The epsilon subunit of the ATP synthase CF1 complex from Eustigmatophyceae poses a problem of mixed chemistry. Its strands expose isoleucine, leucine and valine, which favor a nonpolar partner, but charged residues border them, and the neighboring helical surface mixes aliphatic side chains with lysine and arginine. A binder has to cover the greasy parts without burying those charges unpaired. None of these binders was made or assayed, so every structure and binding effect here is a prediction.

Target sequence: MLLKTKIIATNRTVEHKVQQAVLPTLSGEIGILPNHIPILTGLETGVVRLKIDGRWLPIIIVDGIAKVNNNELVLIVRILEEIQDLGEITLDQAKQALTEATEACTKATNPKDRLLATINFRRTLARYQALAFSANSSQI

Starting minibinder, 74 residues: EEKRRYYLVFTYDEEGNLIILILDDNGQIIAVIRSRRYLSLPDISIDFSSNSSSTVVVDDDDGVAVVFVLEEER

Structure prediction before any mutation:
Amino acid sequence: MLLKTKIIATNRTVEHKVQQAVLPTLSGEIGILPNHIPILTGLETGVVRLKIDGRWLPIIIVDGIAKVNNNELVLIVRILEEIQDLGEITLDQAKQALTEATEACTKATNPKDRLLATINFRRTLARYQALAFSANSSQI
Amino acid sequence: EEKRRYYLVFTYDEEGNLIILILDDNGQIIAVIRSRRYLSLPDISIDFSSNSSSTVVVDDDDGVAVVFVLEEER
């Protein structure tokens, strides 16, 4: 009744057996349960949620691809971050970083700077969302 | 019966939308995945579960690209 899940990033690999996964696909969020039908989908920058032992673990990803087959979920992502990788950043600090990333998008005047600012904005938004999710899940 | 390599490339269009390319050993694009939908994929089977990938990160004037080298085992 568990889904074998493997997330491969540039310099690390994470493996879990999960009850459920929620993926930020290019077409919106989808839920993956054990014995899901085969799929191959793109992943946008966002938060992957893994249900392990009844608790949700948020994982930040930046761009990726997901394949489901034979009760195995494999993600290949460009960047992977877990909450502990963010260090001592608070939710308020993450919100401030998001405000700064938004301003950078507004100030970008050429296509390359706008692209880089947009990518950074999406990553910063995902970090904020993961921290907010973790804070809500920790509240009793 | 030989291993096949695939290259997974993450790149962006001018509007910042993600474009995912899958290339064969000859550098031919065999799949394109864009926002909103898969483009039609050929009959490819890529086994991600058994291999470590090698990664090259390229940051150039056209955008940010990361290349994963995937091996298909038989």

In the starting model, binder L8, F48, F68 and L70 gathered around target I76. Binder F10 lay against target D63, G64 and R78, while binder Y12 hydrogen-bonded to D63 and R78 and reached target L115 and I119. Each trial mutated the reference, meaning the best design up to that point. Mutations always refer to the binder.

## Trial 1

S35->K with S53->I was predicted to boost binding, and the pair entered the reference. Loop position 35 only grazed target L26 with either side chain. On its strand, however, I53 settled against target I8, which the serine had hardly reached. That nonpolar contact is the likelier source of the gain, though neither mutation was tried alone.

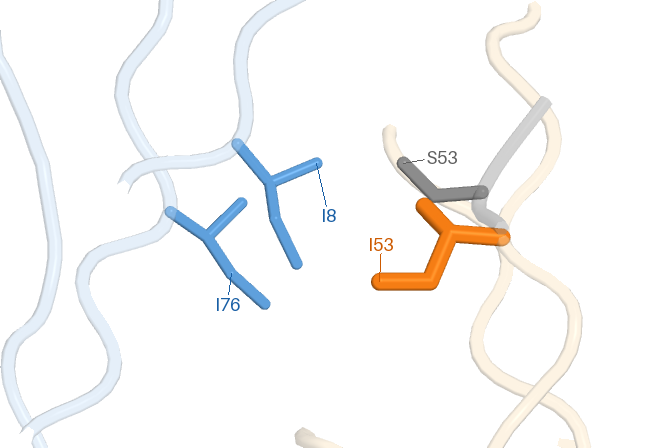
S53->I beside target I8 and I76, with the old side chain gray, the new one orange and target residues blue. Here and below, any dashes link polar atoms that lie close in one sampled model; the text follows the consensus of the predictions, so the two can differ.

## Trial 2

F10->R, D62->T and F68->V were predicted to be very damaging, and the reference stood. The variant could not be placed reliably, so only the old contacts offer clues. Binder F68 had spanned target A9, T10, I76, V77 and R78, probably too much surface for valine, and arginine at 10 would bring positive charge near target R78. Binder D62 had only skirted target K112 and L116.

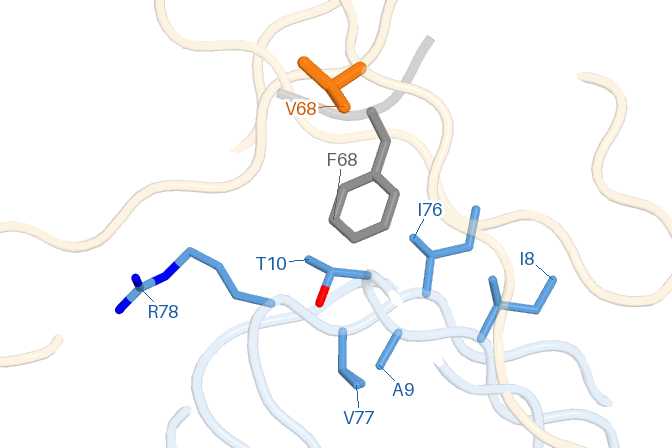
F68->V laid onto the earlier design's pose, with target I8, A9, T10, I76, V77 and R78.

## Trial 3

R34->S and D61->E came out ahead in the prediction and were carried forward. Strand position 34 stayed at the fringe of target L26, and loop position 61 at the fringe of target K112, so their own contacts do not explain the result. Elsewhere, binder F10 gained contact with target I65 and a backbone hydrogen bond to R78, while binder I44 left target L40.

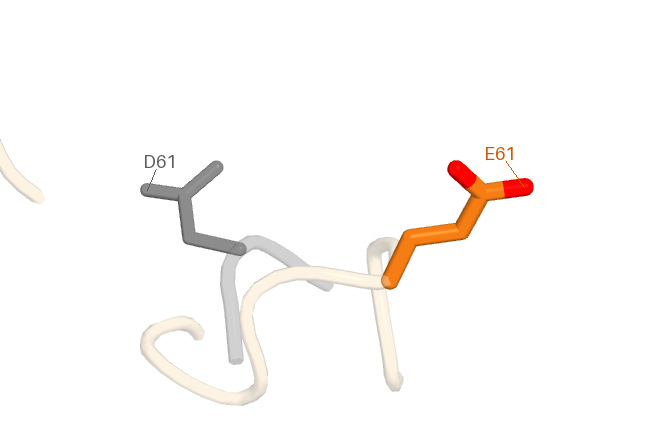
D61->E, with the old binder laid onto the new pose and no target residue near enough to draw.

## Trial 4

With F10->W and V64->Q, the modelled interaction got much weaker, and both were dropped. Binder F10 had nestled among target G64, I65, I76, V77 and R78, and the loop residue V64 had made a backbone hydrogen bond to R78. No dependable pose emerged. The larger indole may have fitted poorly, but glutamine could also have been responsible.

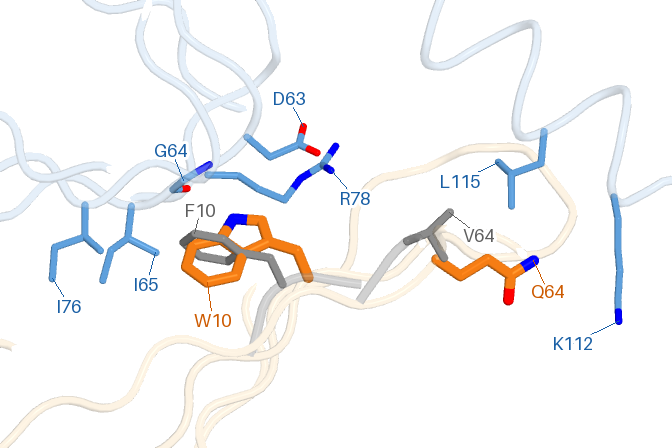
F10->W and V64->Q among target D63, G64, I65, I76, R78, K112 and L115.

## Trial 5

The predicted effect of F10->Y, F48->I and F68->D was strongly negative, leaving the reference unchanged. Binder F48 had reached from its loop across target L40, I65, K67, V74 and I76, and the other two rings also touched I76. The new pose was too uncertain to read, but a hydroxyl, a smaller side chain and a carboxylate would each plausibly suit this nonpolar patch less well.

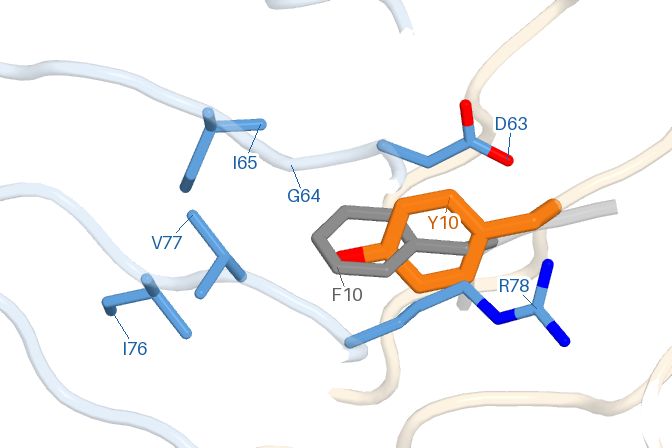
F10->Y with target D63, G64, I65, I76, V77 and R78.

## Trial 6

T55->G and D62->K fell far behind in the prediction and were not kept. Binder T55 had rested on target T10, and binder D62 had by now formed a salt bridge with target K112. Neither replacement held a contact, and binder F10 slipped off target I65, I76 and V77. Turning an ion pair into two facing lysines is a plausible cause, although it was not isolated.

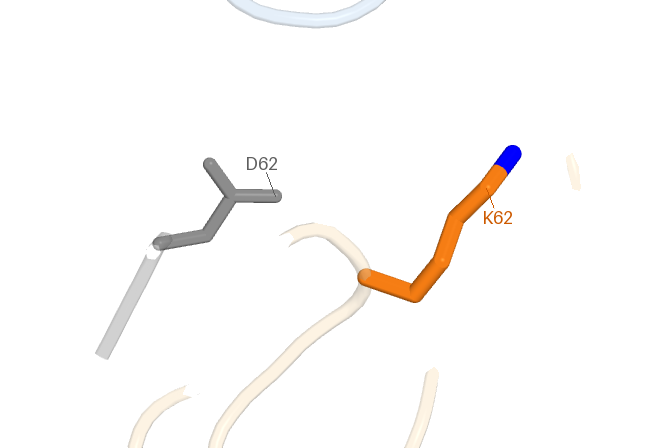
D62->K, with the old binder laid onto the new pose and no target residue within drawing range.

## Trial 7

L8->W, F10->Y, L18->F and E61->R were predicted to diminish binding sharply, so the reference remained. Binder L8 had touched target I65 and I76, near F10, and binder L18 had leaned on target D63. Enlarging all three strand residues may have crowded the interface, while arginine at 61 would put like charge near target K112. With no trustworthy pose, these remain conjectures.

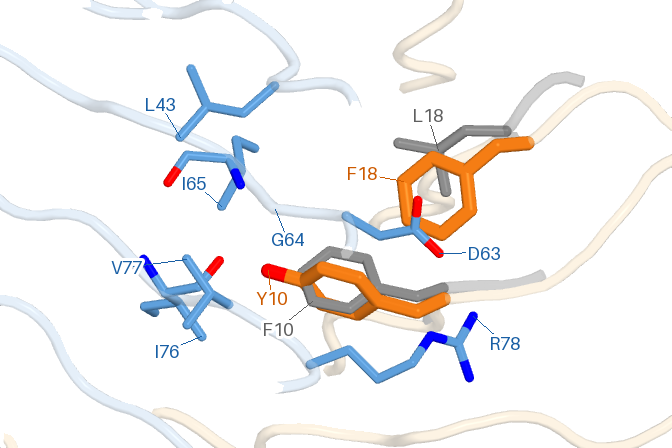
F10->Y and L18->F laid onto the earlier design's pose, with target L43, D63, G64, I65, I76, V77 and R78.

## Trial 8

For S49->N, A65->L and F68->W, the predicted effect was heavily negative, and the set was discarded. Binder S49 had hydrogen-bonded to target E72 and, through backbone, to K6, whereas asparagine merely brushed K6. Binder L65 found no lasting partner. Binder W68 kept target A9 and T10 but lost I76 and V77, as did binder F10, suggesting that the bigger ring seated poorly.

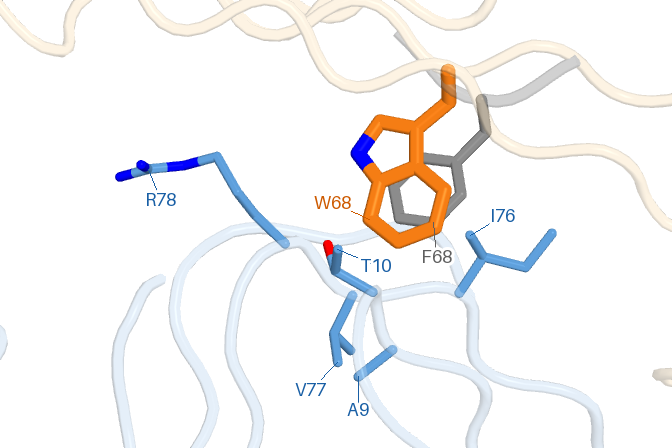
F68->W against target A9, T10, I76, V77 and R78.

## Trial 9

F10->W, F48->Y and F68->I made the modelled interaction far weaker, and none was retained. The phenylalanines around target I76 had again been replaced together, and no reliable arrangement resulted. Since all the replacements were largely hydrophobic, shape may matter here as well as greasiness.

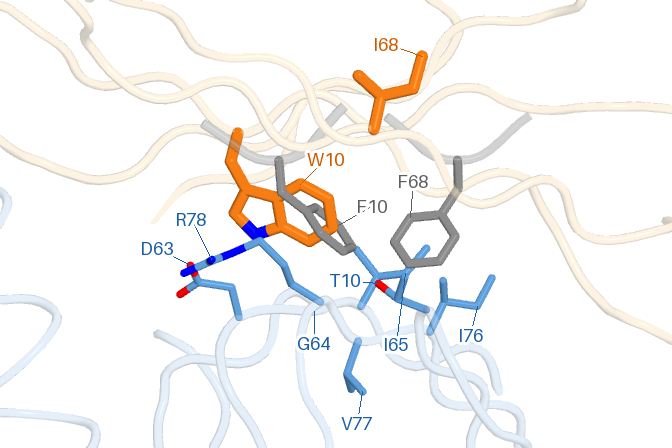
F10->W and F68->I with target T10, D63, G64, I65, I76, V77 and R78.

## Trial 10

G16->F, N51->L and R74->N were predicted to be advantageous and gave a new reference. Binder G16 had offered only a backbone hydrogen bond to target R122. Phenylalanine kept it and spread over target R114, L115 and T118, whose aliphatic portions suit a ring. This added helical coverage probably helped, even as binder F10 lost target I65, I76 and V77. Binder L51 just reached target I8, and position 74 stayed out of contact.

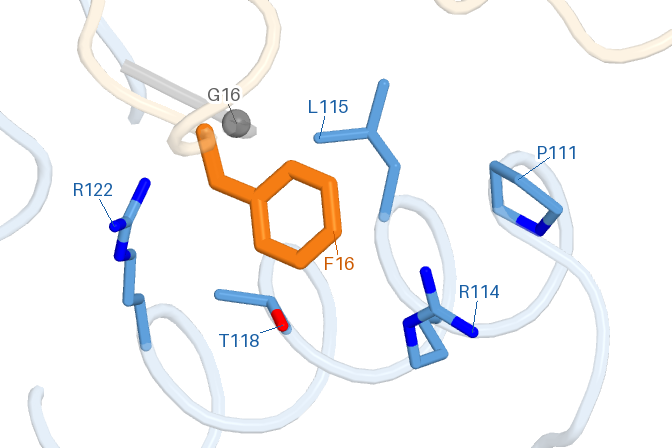
G16->F beside target P111, R114, L115, T118 and R122.

## Trial 11

The predicted effect of S40->L, S49->A, A65->T and V69->I was positive, and all were adopted. On its strand, the new binder L40 met the target's L40, adding a nonpolar contact that serine had lacked. Binder A49 gave up the hydrogen bond to target E72 but kept the backbone bond to K6, while positions 65 and 69 stayed clear. Salt bridges from binder D60 and D62 to target K112 also disappeared, so these polar links seem dispensable in this setting.

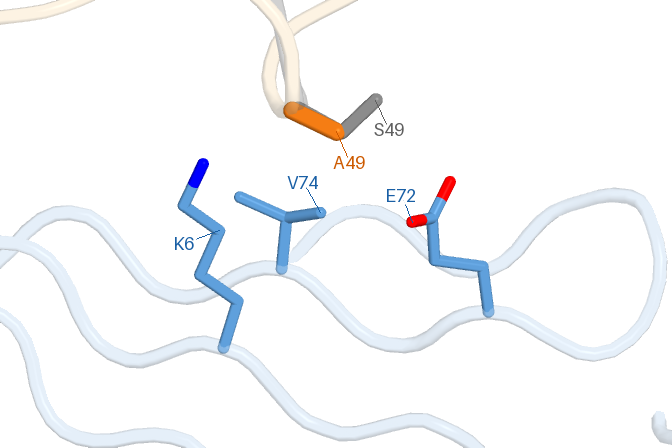
S49->A near target K6, E72 and V74.

## Trial 12

I20->Q, V64->W and V66->Y came out far behind in the prediction and were set aside. Strand position 20 traded nonpolar contact with target G42 and I65 for a hydrogen bond to the backbone of target G64. Binder W64 still touched target L115 and L116 but lost I119 and the backbone bond to R78, and binder Y66 reached only R78, as valine had. The two L40 side chains also parted. Compact aliphatic residues apparently fitted better.

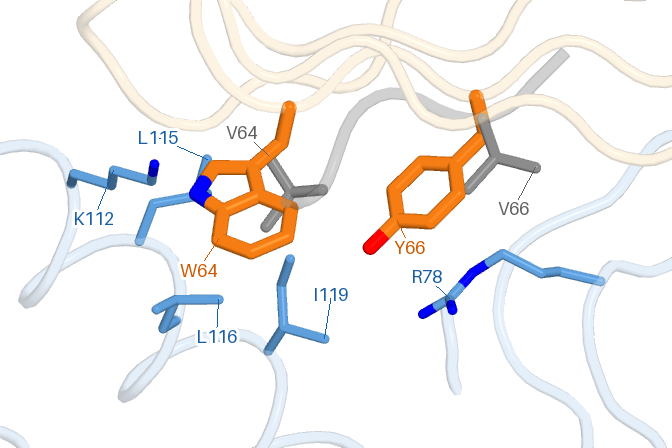
V64->W and V66->Y with target R78, K112, L115, L116 and I119.

## Trial 13

F10->M, F16->M and L18->W were predicted to diminish binding greatly, and the reference held. Binder M10 shifted from target D63 and G64 toward I76 and V77. Binder M16 kept target R114 and L115 but lost T118 and the backbone bond to R122. Binder W18 added target G42 and L43, yet binder I20 lost G42 and binder A49 its bond to target K6. The extra bulk may have displaced existing contacts, and flexible methionines may have replaced the rings poorly.

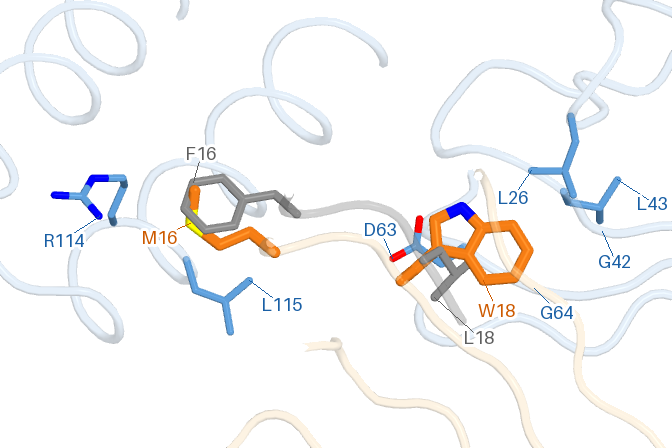
L18->W and F16->M with target L26, G42, L43, D63, G64, R114 and L115.

## Trial 14

E15->D and V58->E were predicted to be tolerated, leaving binding about the same, and the reference was retained. Neither loop position 15 nor strand position 58 engaged the target before or after, consistent with the neutral result.

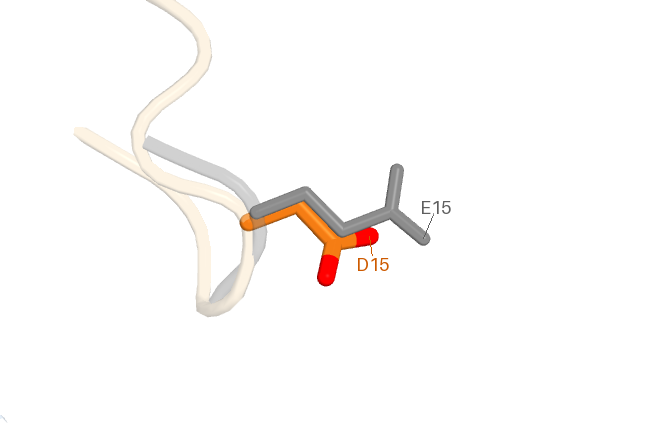
E15->D, with no target residue close enough to appear.

## Trial 15

K35->D with F48->Y was predicted to be severely damaging and was not carried forward. Binder K35 had come to lie along target L26, which the shorter aspartate scarcely reached. Binder Y48 kept target L40 and K67 but lost I65, V74 and I76, and binder I33 and L40 both left target L40. The hydroxyl may have been hard to bury on this patch, although the aspartate could share the blame.

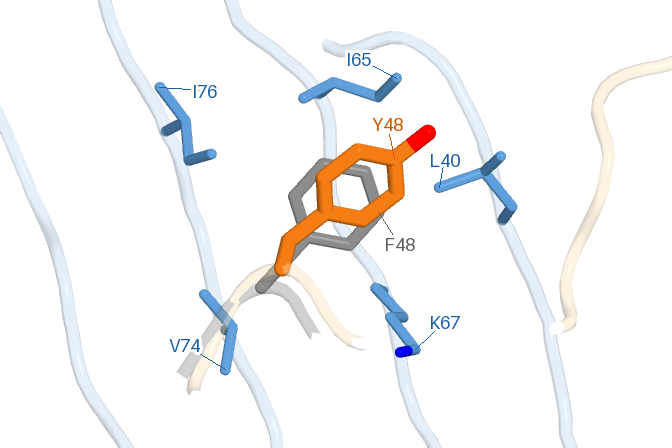
F48->Y among target L40, I65, K67, V74 and I76.

## Trial 16

With E14->D, I44->F and T55->G, the modelled interaction got stronger, and the variant became the reference. The loop's new F44 reached target L40, where isoleucine had no stable contact, a likely nonpolar gain. Positions 14 and 55 were out of contact before and after. T55->G had also been part of trial 6, which points toward D62->K as the culprit there, though T55 still touched the target then.

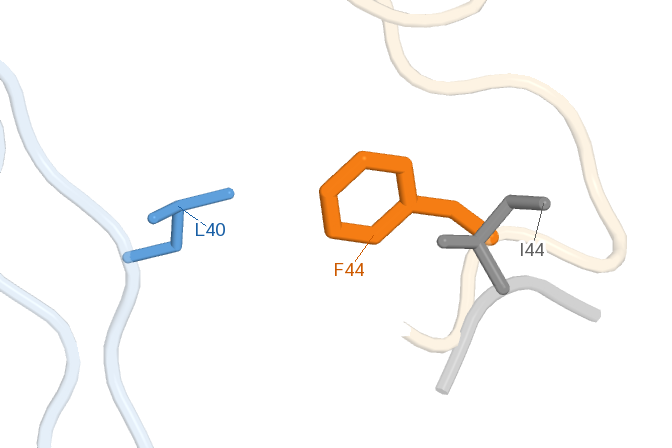
I44->F beside target L40.

## What the target wants

The design from trial 16 was the best overall, with a confidently modelled interface and predicted binding far better than the start.

Final sequence: EEKRRYYLVFTYDDEFNLIILILDDNGQIIAVISKRRYLLLPDFSIDFASLSISGVVVDDEDGVTVVFILEEEN

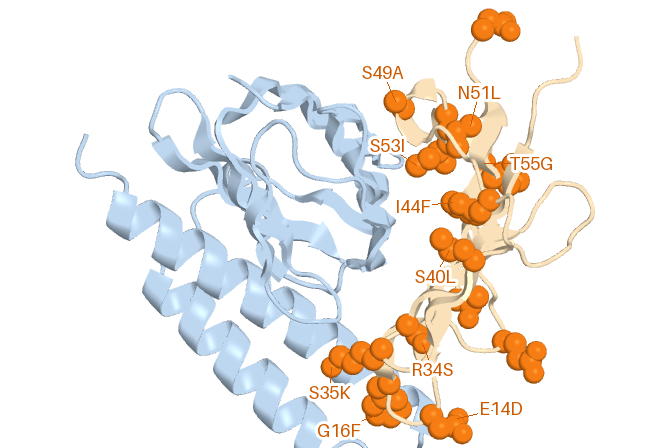
The final complex, with the target pale blue, the binder pale orange and side chains that differ from the start as orange spheres.

The predictions favor phenylalanine at binder positions 10, 48 and 68, with leucines at 8 and 70, covering the target's strands around I76 and R78. Every variant that replaced one of those rings fared much worse, though always alongside other mutations. Binder Y12 supplies hydrogen bonds to target D63 and R78, and backbone bonds join binder positions 16 and 49 to target R122 and K6.

Around this core, the predictions favor nonpolar side chains that reach uncovered surface: binder I53 at target I8, binder F16 at target R114, L115 and T118, and binder L40 and F44 at target L40. Modest aliphatic residues appear to suit binder positions 18, 20, 64 and 66. The changes to avoid, judging from these combined mutations, are added bulk at already filled positions, polar groups on the nonpolar strand surface, and positive charge facing target K112.